Student: What is the target, and where does the minibinder sit?

Tutor: It is putative odorant binding protein 4 from Pyraloidea moths. The site is mostly helical, with hydrophobic side chains alongside several charged and polar ones. All structures and binding effects here are computed, not measured.

Student: The target sequence is: MRYLVQAQTGDEVKQKYLKIIMECLKENPVAPAEIEQMKSGKIPESEQPKCLLACAYRKSGMMDSAGKLSIDGVKQVSQRYFANNPEKLKKSEEFIEACKSVNDEAVSDGDKGCERAALIFKCTVEKAPGFDLI

The starting binder, our first parent sequence, is: QFFFFFFILRLRARFRRRRRRRRTNAEADHFPNALFMLVEILAEVFDVILEALKRASGSGSGSGRTAIEEAFRALESFWRNFEREERRRERRRQ

Here is the predicted structure of the unmutated complex.
């Protein structure tokens, strides 16, 4: 019986993700022009920005070993951060449903996950209400 | 030095507003899910990197790689200090 799992504060959540992103940037460096494109919600054509995203999704548990969006992984992360907020958990599930079709799209890099990570990013940005990444 | 200004302002807003509970966890409360949260944190990291690149370009001596490395060191230093402060607070709590 685990008492476990307290909802983490927003600061703890950001610290974990910041650390993951910094690790992934060291493995997948991105050029300044590509950074500008991603801030505008676009995915550059080169592989490194896509693989940066795949690295981040995998390390956070939101992409599986087959390079697909892990629906259960995203739900577990959401439950960790919104544990006592049923309305936010419901909205989180609706968002996941809106983007889960990225798993059905054809990619050319197998289970590497970089191309599908780009699809996940694009869907996330397109479905995010009223938020500009720049 | 000014490279930290933008990053620090975002973090300070959360630390300074503890007495006004509206601000604690505000960013987590606005995120519809974990996917969007990751995208927003990525954008914050990108802002820090781009600011560091502007400073390197203005100084006229650095390369883009050196500015990115400086940005990583600054972020790592900030989070090490933050973790150190959290551990000190936890020890004082009995």
């Amino acid at each position: 019986m685990r008492y476990l799992v307290q909802a983490q504060t927003g600061d703890e959540v950001k610290q974990k993700y910041l650390k993951i992103i910094m690790e992934c940037l060291k493995e997948n460096p991105v050029a300044p022009a590509e950074i500008e494109q991603m801030k505008s919600g676009k995915i550059p054509e080169s592989e490194q920005p896509k693989c940066l995203l795949a690295c981040a999704y995998r390390k956070s548990g939101m992409m599986d070993s087959a390079g697909k969006l892990s629906i259960d992984g995203v739900k577990q992360v959401s439950q960790r951060y919104f544990a006592n907020n049923p309305e936010k958990l419901k909205k989180s599930e609706e968002f996941i449903e809106a983007c889960k079709s990225v798993n059905d799209e054809a990619v050319s890099d197998g289970d590497k996950g970089c191309e599908r990570a780009a699809l996940i990013f694009k869907c996330t940005v397109e479905k995010a209400p009223g938020f500009d990444l720049i | 030095q000014f490279f930290f200004f933008f990053f620090i302002l975002r973090l300070r807003a959360r630390f300074r507003r503890r007495r006004r509970r509206r601000r604690t966890n505000a960013e987590a409360d606005h995120f519809p899910n974990a996917l969007f949260m990751l995208v927003e944190i990525l954008a914050e990291v990108f802002d820090v990197i781009l600011e560091a690149l502007k400073r390197a370009s203005g100084s006229g001596s650095g390369s883009g790689r050196t500015a990115i490395e400086e940005a990583f060191r600054a972020l790592e230093s900030f989070w090490r200090n933050f973790e150190r402060e959290e551990r000190r607070r936890e020890r004082r709590r009995q």

Variant R17G with F82N changes binder loop residue Arg17, which has no steady contact, and Phe82 in helix 4, which rests on target Gln15. Does it stick better?

Tutor: No, predicted binding stays roughly where it was. The pose shifts, and neither new residue holds a contact, so the ring's contact seems dispensable. We keep the parent sequence until a variant beats it.

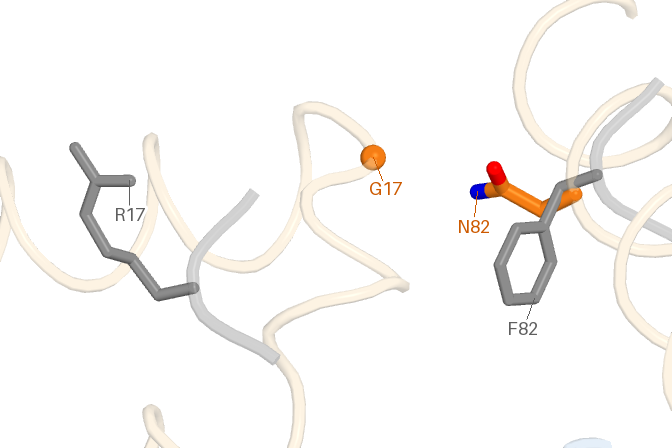
F82N and R17G, with the old binder overlaid on the new pose and no target residue near enough to draw; close-ups show old side chains gray, new ones orange and target residues blue. Throughout, dashed lines are the polar contacts of just the one model drawn; only those that persist from model to model count as bonds in the text.

Student: What is the expected effect of F31I with F82N? Binder loop residue Phe31 grazes target Phe82 and Lys88, while the binder's own Phe82 rests on target Gln15.

Tutor: Essentially none is expected. Ile31 brushes target Phe82 and Asn82 brushes target Gln15, so these light contacts probably contribute little.

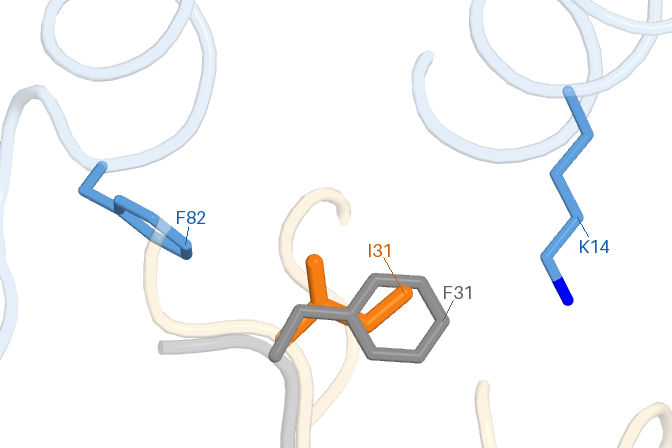
F31I beside target Lys14 and Phe82.

Student: I41P with L50F, both in helix 3: good idea or bad? Binder Ile41 packs against target Lys14, Tyr17, Leu18 and Ile21, and Leu50 against target Ile35, Glu36 and Lys39.

Tutor: Bad idea; predicted binding drops sharply, and no reliable pose emerges. Proline lacks the backbone NH needed mid-helix and may disrupt helix 3, though Phe50 could share the blame.

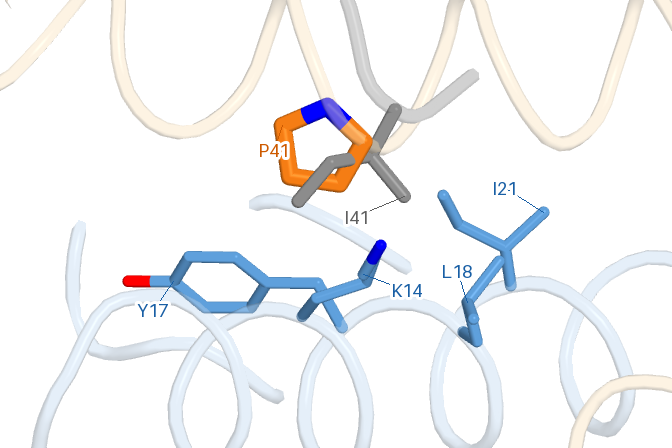
I41P with target Lys14, Tyr17, Leu18 and Ile21.

Student: Binder Arg18, in a loop, and Asn25, in helix 2, make no lasting contact. Does R18Y with N25Y bind more tightly than the parent sequence?

Tutor: No, about as tightly in the model. Tyr18 only skims target Lys14 and Tyr25 finds no partner, so neither ring adds much interface.

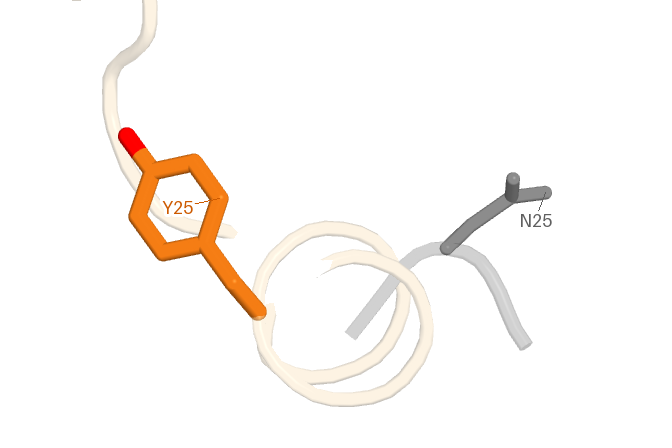
N25Y, with the old binder overlaid on the new pose and no target residue within drawing range.

Student: Binder Phe15 in helix 1 grazes target Asp11, and Glu40 in helix 3 has no regular partner. Does F15W with E40I improve binding?

Tutor: No, predicted binding hardly changes. The pose moves, Trp15 holds no contact, and Ile40 meets target Phe131 while binder Val39 loses target Thr124. Gain and loss may cancel.

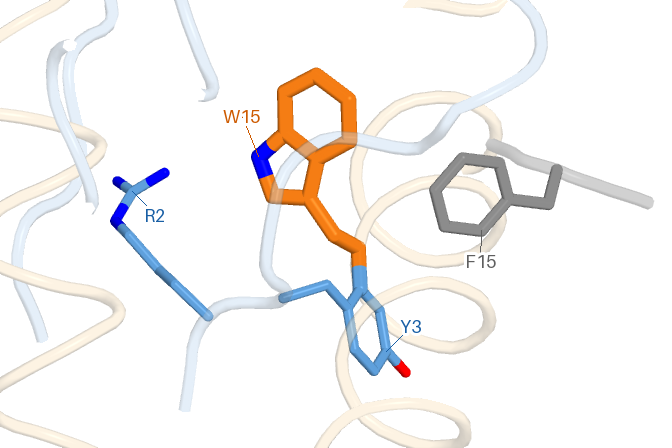
F15W near target Arg2 and Tyr3, with the old binder overlaid on the new pose.

Student: What should I expect from A34P with E86I? Binder Ala34 starts helix 3 against target Met62 and Val77; Glu86 in helix 4 has no steady contact.

Tutor: It is expected to enhance binding, and becomes the parent sequence. In a shifted pose, Pro34 meets target Val74, Val77 and Ser78, Ile86 meets target Asp11 and Gln15, and binder Arg89 forms a salt bridge with that aspartate. Proline suits a helix's first turn, and Ile86 may avoid repulsion from the aspartate, but their contributions cannot be separated.

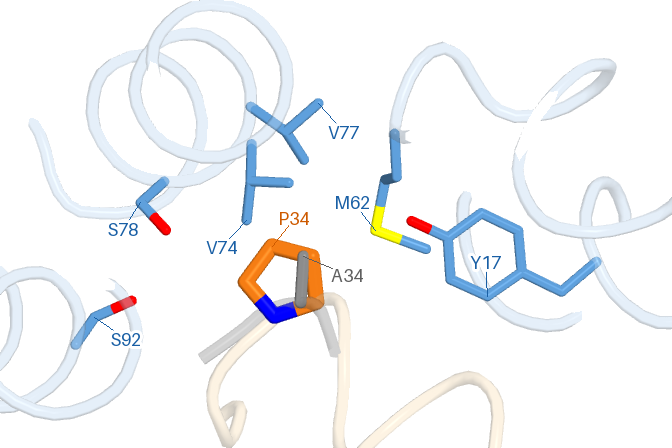
A34P among target Tyr17, Met62, Val74, Val77, Ser78 and Ser92.

Student: Is V45I with D47S a good idea? In helix 3, binder Val45 touches target Ile21, and Asp47 forms a salt bridge with target Lys39.

Tutor: Neither good nor bad; computed binding holds steady. Ile45 additionally reaches target Leu18, and Ser47 hydrogen-bonds to the lysine, suggesting that a neutral polar partner can serve there.

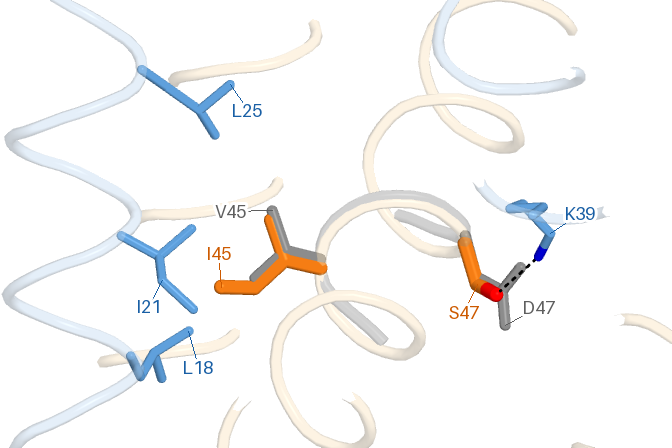
V45I and D47S with target Leu18, Ile21, Leu25 and Lys39.

Student: Binder Phe46 in helix 3 contacts target Ile35, Met38, Lys39 and Leu52, and Phe82 now touches target Lys14 and Gln15. Does F46V with F82Y bind more tightly?

Tutor: No, about equally by prediction. Tyr82 keeps both partners, while Val46 retains only target Met38 and Lys39, and binder Asp47 loses its salt bridge. Binder Leu42 gains target Met38, perhaps compensating.

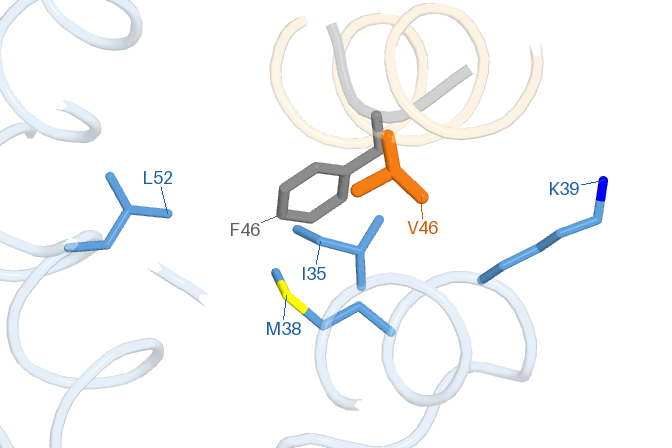
F46V with target Ile35, Met38, Lys39 and Leu52.

Student: In helix 3, binder Leu35 nestles against target Tyr57, Met62, Val74 and Phe95, and Leu38 against target Tyr17, Ile21, Ala56, Tyr57 and Met62. Does L35D with L38F stick better?

Tutor: No, it makes predicted binding worse. The pose shifts and Asp35 keeps only target Phe95, while Phe38 retains its partners and adds target Leu53. A charge in this hydrophobic pocket is probably costly, though the larger ring may also contribute.

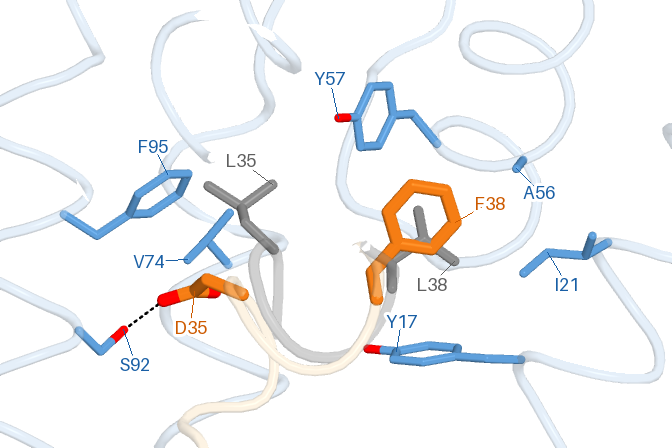
L35D and L38F with target Tyr17, Ile21, Ala56, Tyr57, Val74, Ser92 and Phe95.

Student: What is the expected effect of L35V with L38Q, replacing those same pocket leucines?

Tutor: It is expected to diminish binding greatly. The pose moves, and Val35 trades target Val74 for Thr124. Gln38 loses target Ile21 but hydrogen-bonds to target Ser60 and the Ala56 backbone. Those bonds may not repay burying an amide, and valine may fill its space less well.

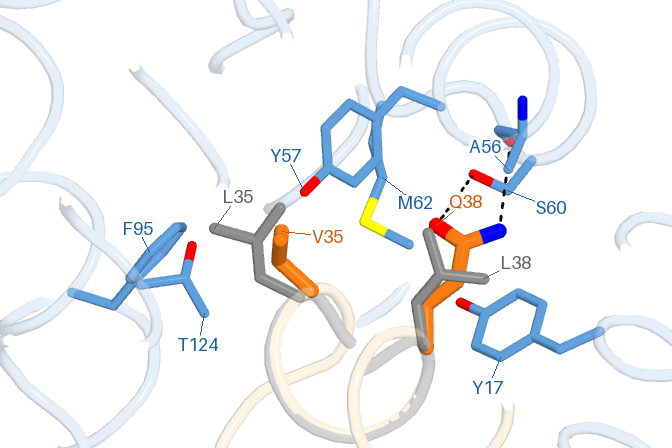
L35V and L38Q with target Tyr17, Ala56, Tyr57, Ser60, Met62, Phe95 and Thr124.

Student: F36M with L50T: good or bad? Binder Phe36 in helix 3 lies on target Thr124, Ala128 and Leu133, and Leu50 on target Pro32, Ile35 and Lys39.

Tutor: Neither; modelled affinity stays level, although the pose shifts. Met36 swaps target Leu133 for Phe95, plausibly preserving the hydrophobic fit. Thr50 gives up its packing but hydrogen-bonds to target Lys39.

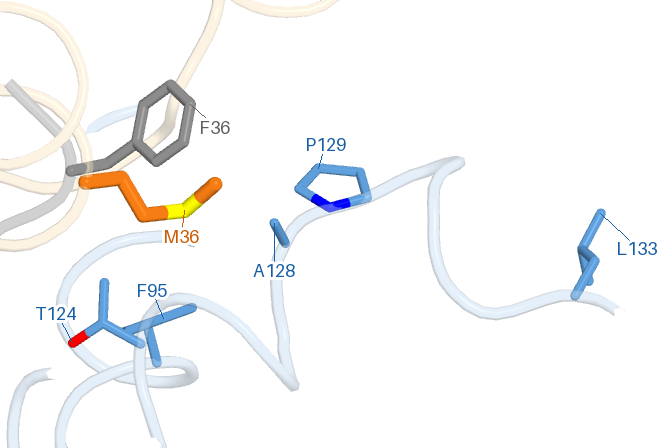
F36M with target Phe95, Thr124, Ala128, Pro129 and Leu133.

Student: In helix 2, binder Arg20 has no stable contact and Ala28 just reaches target Lys88. Does R20Y with A28E tighten binding?

Tutor: No, it is predicted to bind just as tightly. Tyr20 finds no partner. Glu28 forms a salt bridge with the lysine, but such pairs often gain little when water competes for them.

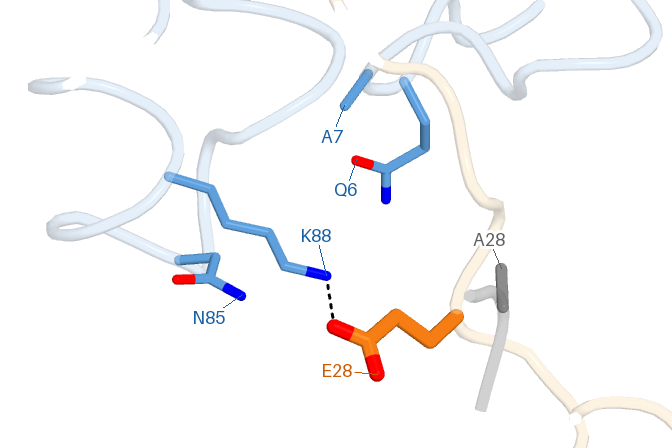
A28E with target Gln6, Ala7, Asn85 and Lys88.

Student: Binder Ile8 in helix 1 lacks a steady contact, and Val45 touches target Ile21. Does I8V with V45T help it stick?

Tutor: No, computed binding is about the same. Val8 is also unengaged, and Thr45 keeps target Ile21. Valine, isoleucine and threonine all branch near the backbone, so shape may be what suits position 45.

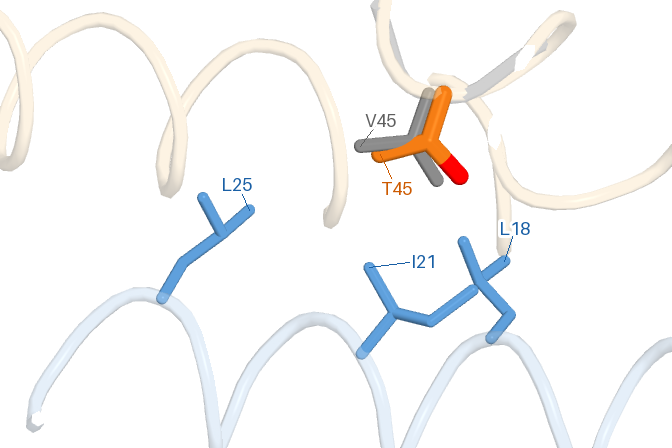
V45T with target Leu18, Ile21 and Leu25.

Student: What is expected of F5E with M37L? Binder Phe5 in helix 1 holds no contact; Met37 in helix 3 lies against target Val13, Lys14 and Tyr17.

Tutor: No real effect is expected. Glu5 has no partner either, and Leu37 keeps all three neighbours, as might be expected of a similarly sized hydrophobic residue.

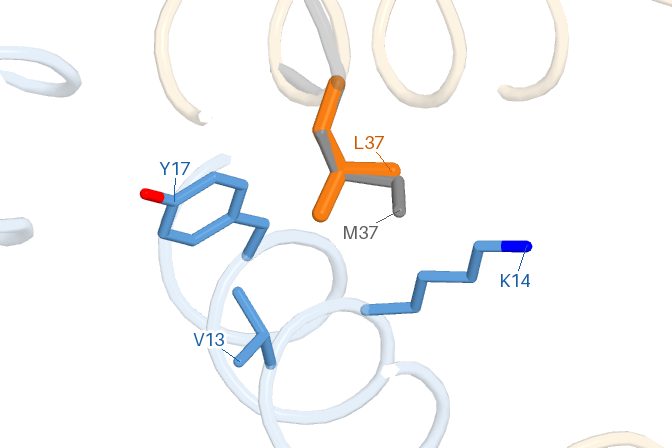
M37L with target Val13, Lys14 and Tyr17.

Student: Is P34S with L38Y a good idea? Binder Pro34 touches target Val74, Val77 and Ser78, and Leu38 occupies the pocket by target Tyr17, Ala56 and Tyr57.

Tutor: Bad idea; predicted affinity falls steeply. Ser34 hydrogen-bonds to target Ser78 and the Val74 backbone. Tyr38 hydrogen-bonds to target Ser60 and the Ala56 backbone but loses Tyr57. Every variant replacing Leu38 has fared worse, suggesting a close fit for leucine, although each carries a second substitution.

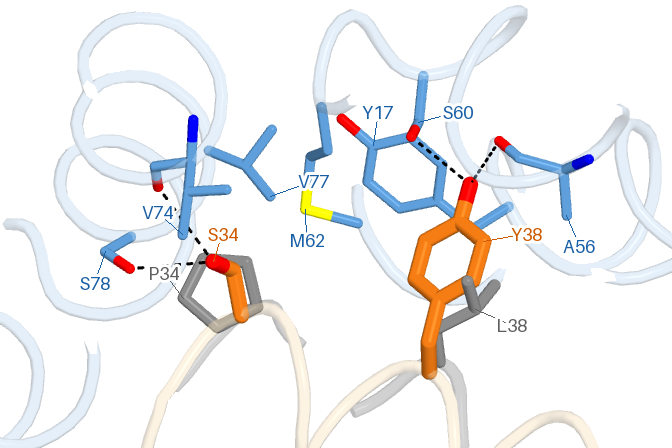
P34S and L38Y with target Tyr17, Ala56, Ser60, Met62, Val74, Val77 and Ser78.

Student: Binder Phe3 in helix 1 has no lasting contact, and Met37 meets target Val13, Lys14 and Tyr17. Does F3L with M37I bind more tightly?

Tutor: No, the prediction is about level. Leu3 grazes target Ile134 and Ile37 keeps only target Tyr17, so position 37 seems forgiving among hydrophobic residues.

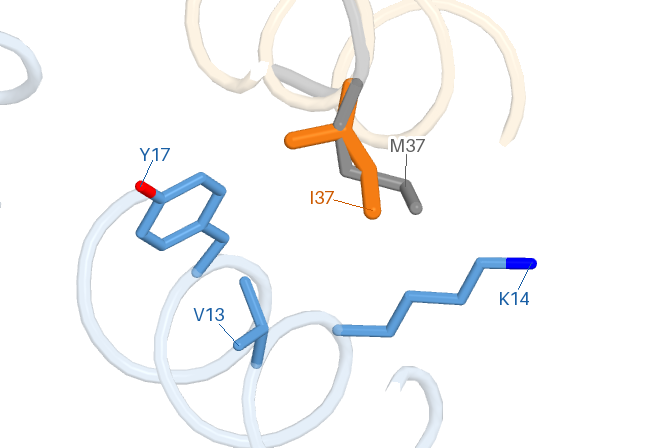
M37I with target Val13, Lys14 and Tyr17.

Student: Binder loop residue Pro32 skims target Phe82 and Leu133, while binder Phe82 rests on target Lys14 and Gln15. Does P32G with F82N stick better?

Tutor: Yes, it improves predicted binding and becomes the parent sequence. Gly32 brushes target Phe82, Lys88 and Ser92, Asn82 hydrogen-bonds to target Gln15, and binder Glu44 pairs with target Lys14. Glycine may let the loop settle. Earlier F82N variants brought no gain, but they had a different parent, so the credit is uncertain.

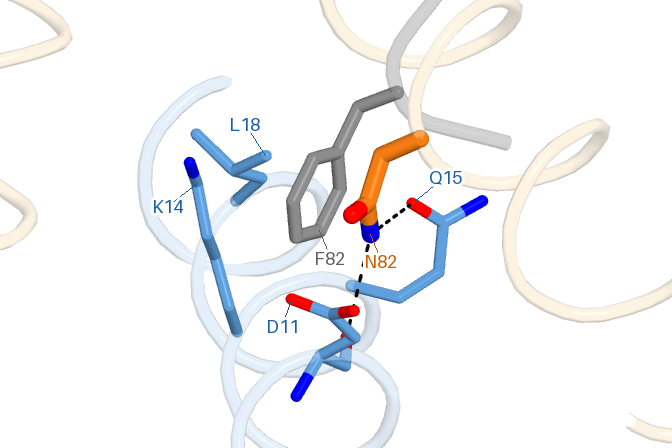
F82N with target Asp11, Lys14, Gln15 and Leu18.

Student: What is the expected effect of F36H with L75M? Binder Phe36 now covers target Thr124, Ala128, Leu133 and Ile134; Leu75 in helix 4 touches target Met22.

Tutor: It is expected to diminish binding. The pose shifts, and Met75 keeps its partner while His36 retains only target Ala128. Since methionine was tolerated at 36, histidine's polarity is a plausible cause, though it is not tested alone.

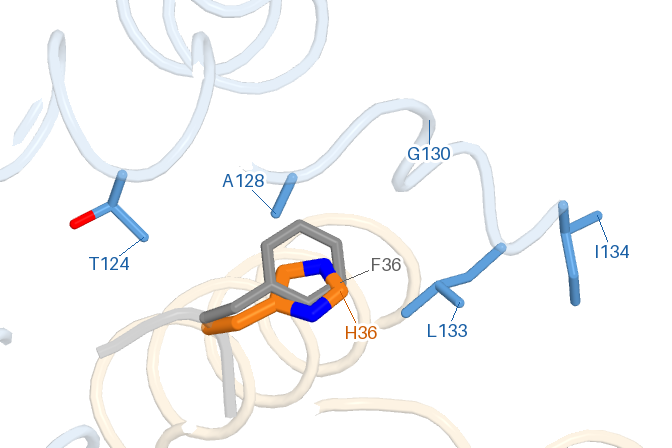
F36H with target Thr124, Ala128, Gly130, Leu133 and Ile134.

Student: I41R with I49L: good or bad? In helix 3, binder Ile41 contacts target Lys14, Tyr17, Leu18 and Ile21, and Ile49 contacts target Ile35.

Tutor: Good idea; predicted affinity rises, and both are carried forward. Arg41 keeps all those partners except target Ile21, Leu49 adds target Leu25, and binder Glu44 loses its salt bridge. Arginine's long stem can pack while its charge reaches water, and both residues favor helices more than isoleucine does. Either could be responsible.

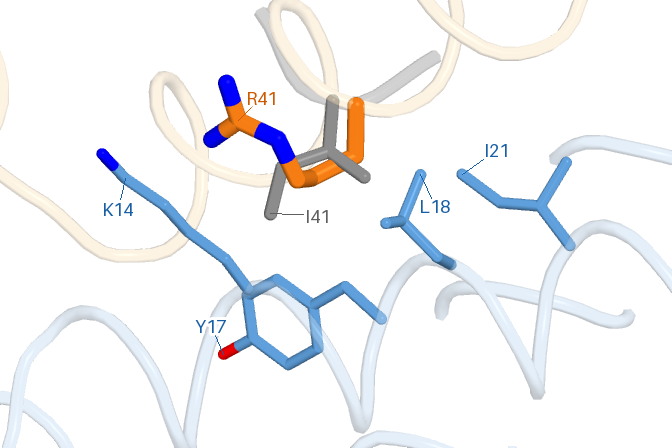
I41R with target Lys14, Tyr17, Leu18 and Ile21.

Student: Which design is best overall?

Tutor: That one, combining P32G, A34P, I41R, I49L, F82N and E86I. It is predicted to bind far better than the start, with a confidently modelled interface.

Its sequence is: QFFFFFFILRLRARFRRRRRRRRTNAEADHFGNPLFMLVERLAEVFDVLLEALKRASGSGSGSGRTAIEEAFRALESFWRNNEREIRRRERRRQ

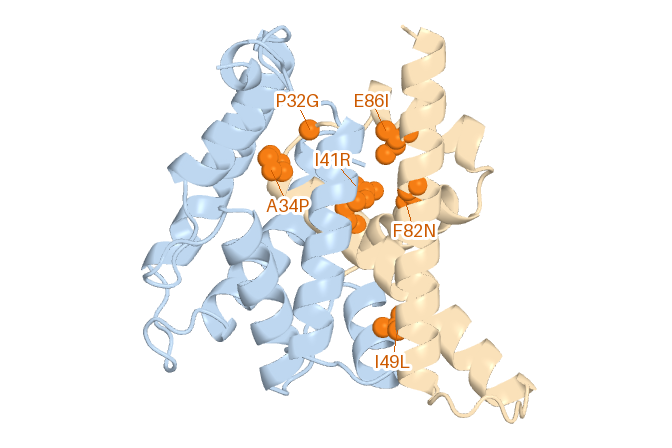
The final complex, with the target pale blue, the binder pale orange and side chains differing from the start as orange spheres.

Student: So what does this target want from a binder?

Tutor: The predictions favor an intact helix 3, with leucines at binder positions 35 and 38 against target Tyr57, Met62 and their neighbours, and phenylalanine or methionine at 36 by target Thr124 and Ala128. The best design leads into that helix with Gly32 and Pro34, then places Arg41 along target Tyr17 and Leu18, and Leu49 against target Leu25 and Ile35. Its helix 4 lays Trp79 across target Leu18 and Met22, offers Asn82 and Ile86 to target Gln15, and pairs Arg89 with target Asp11.

Binder positions 37, 45, 46 and 47 appear more tolerant, and the substitutions in helices 1 and 2 make little predicted difference. Since all substitutions came in pairs, the cautions are inferences: avoid proline in the middle of helix 3, charge or a smaller side chain at 35, polar or aromatic replacements at 38, and histidine at 36.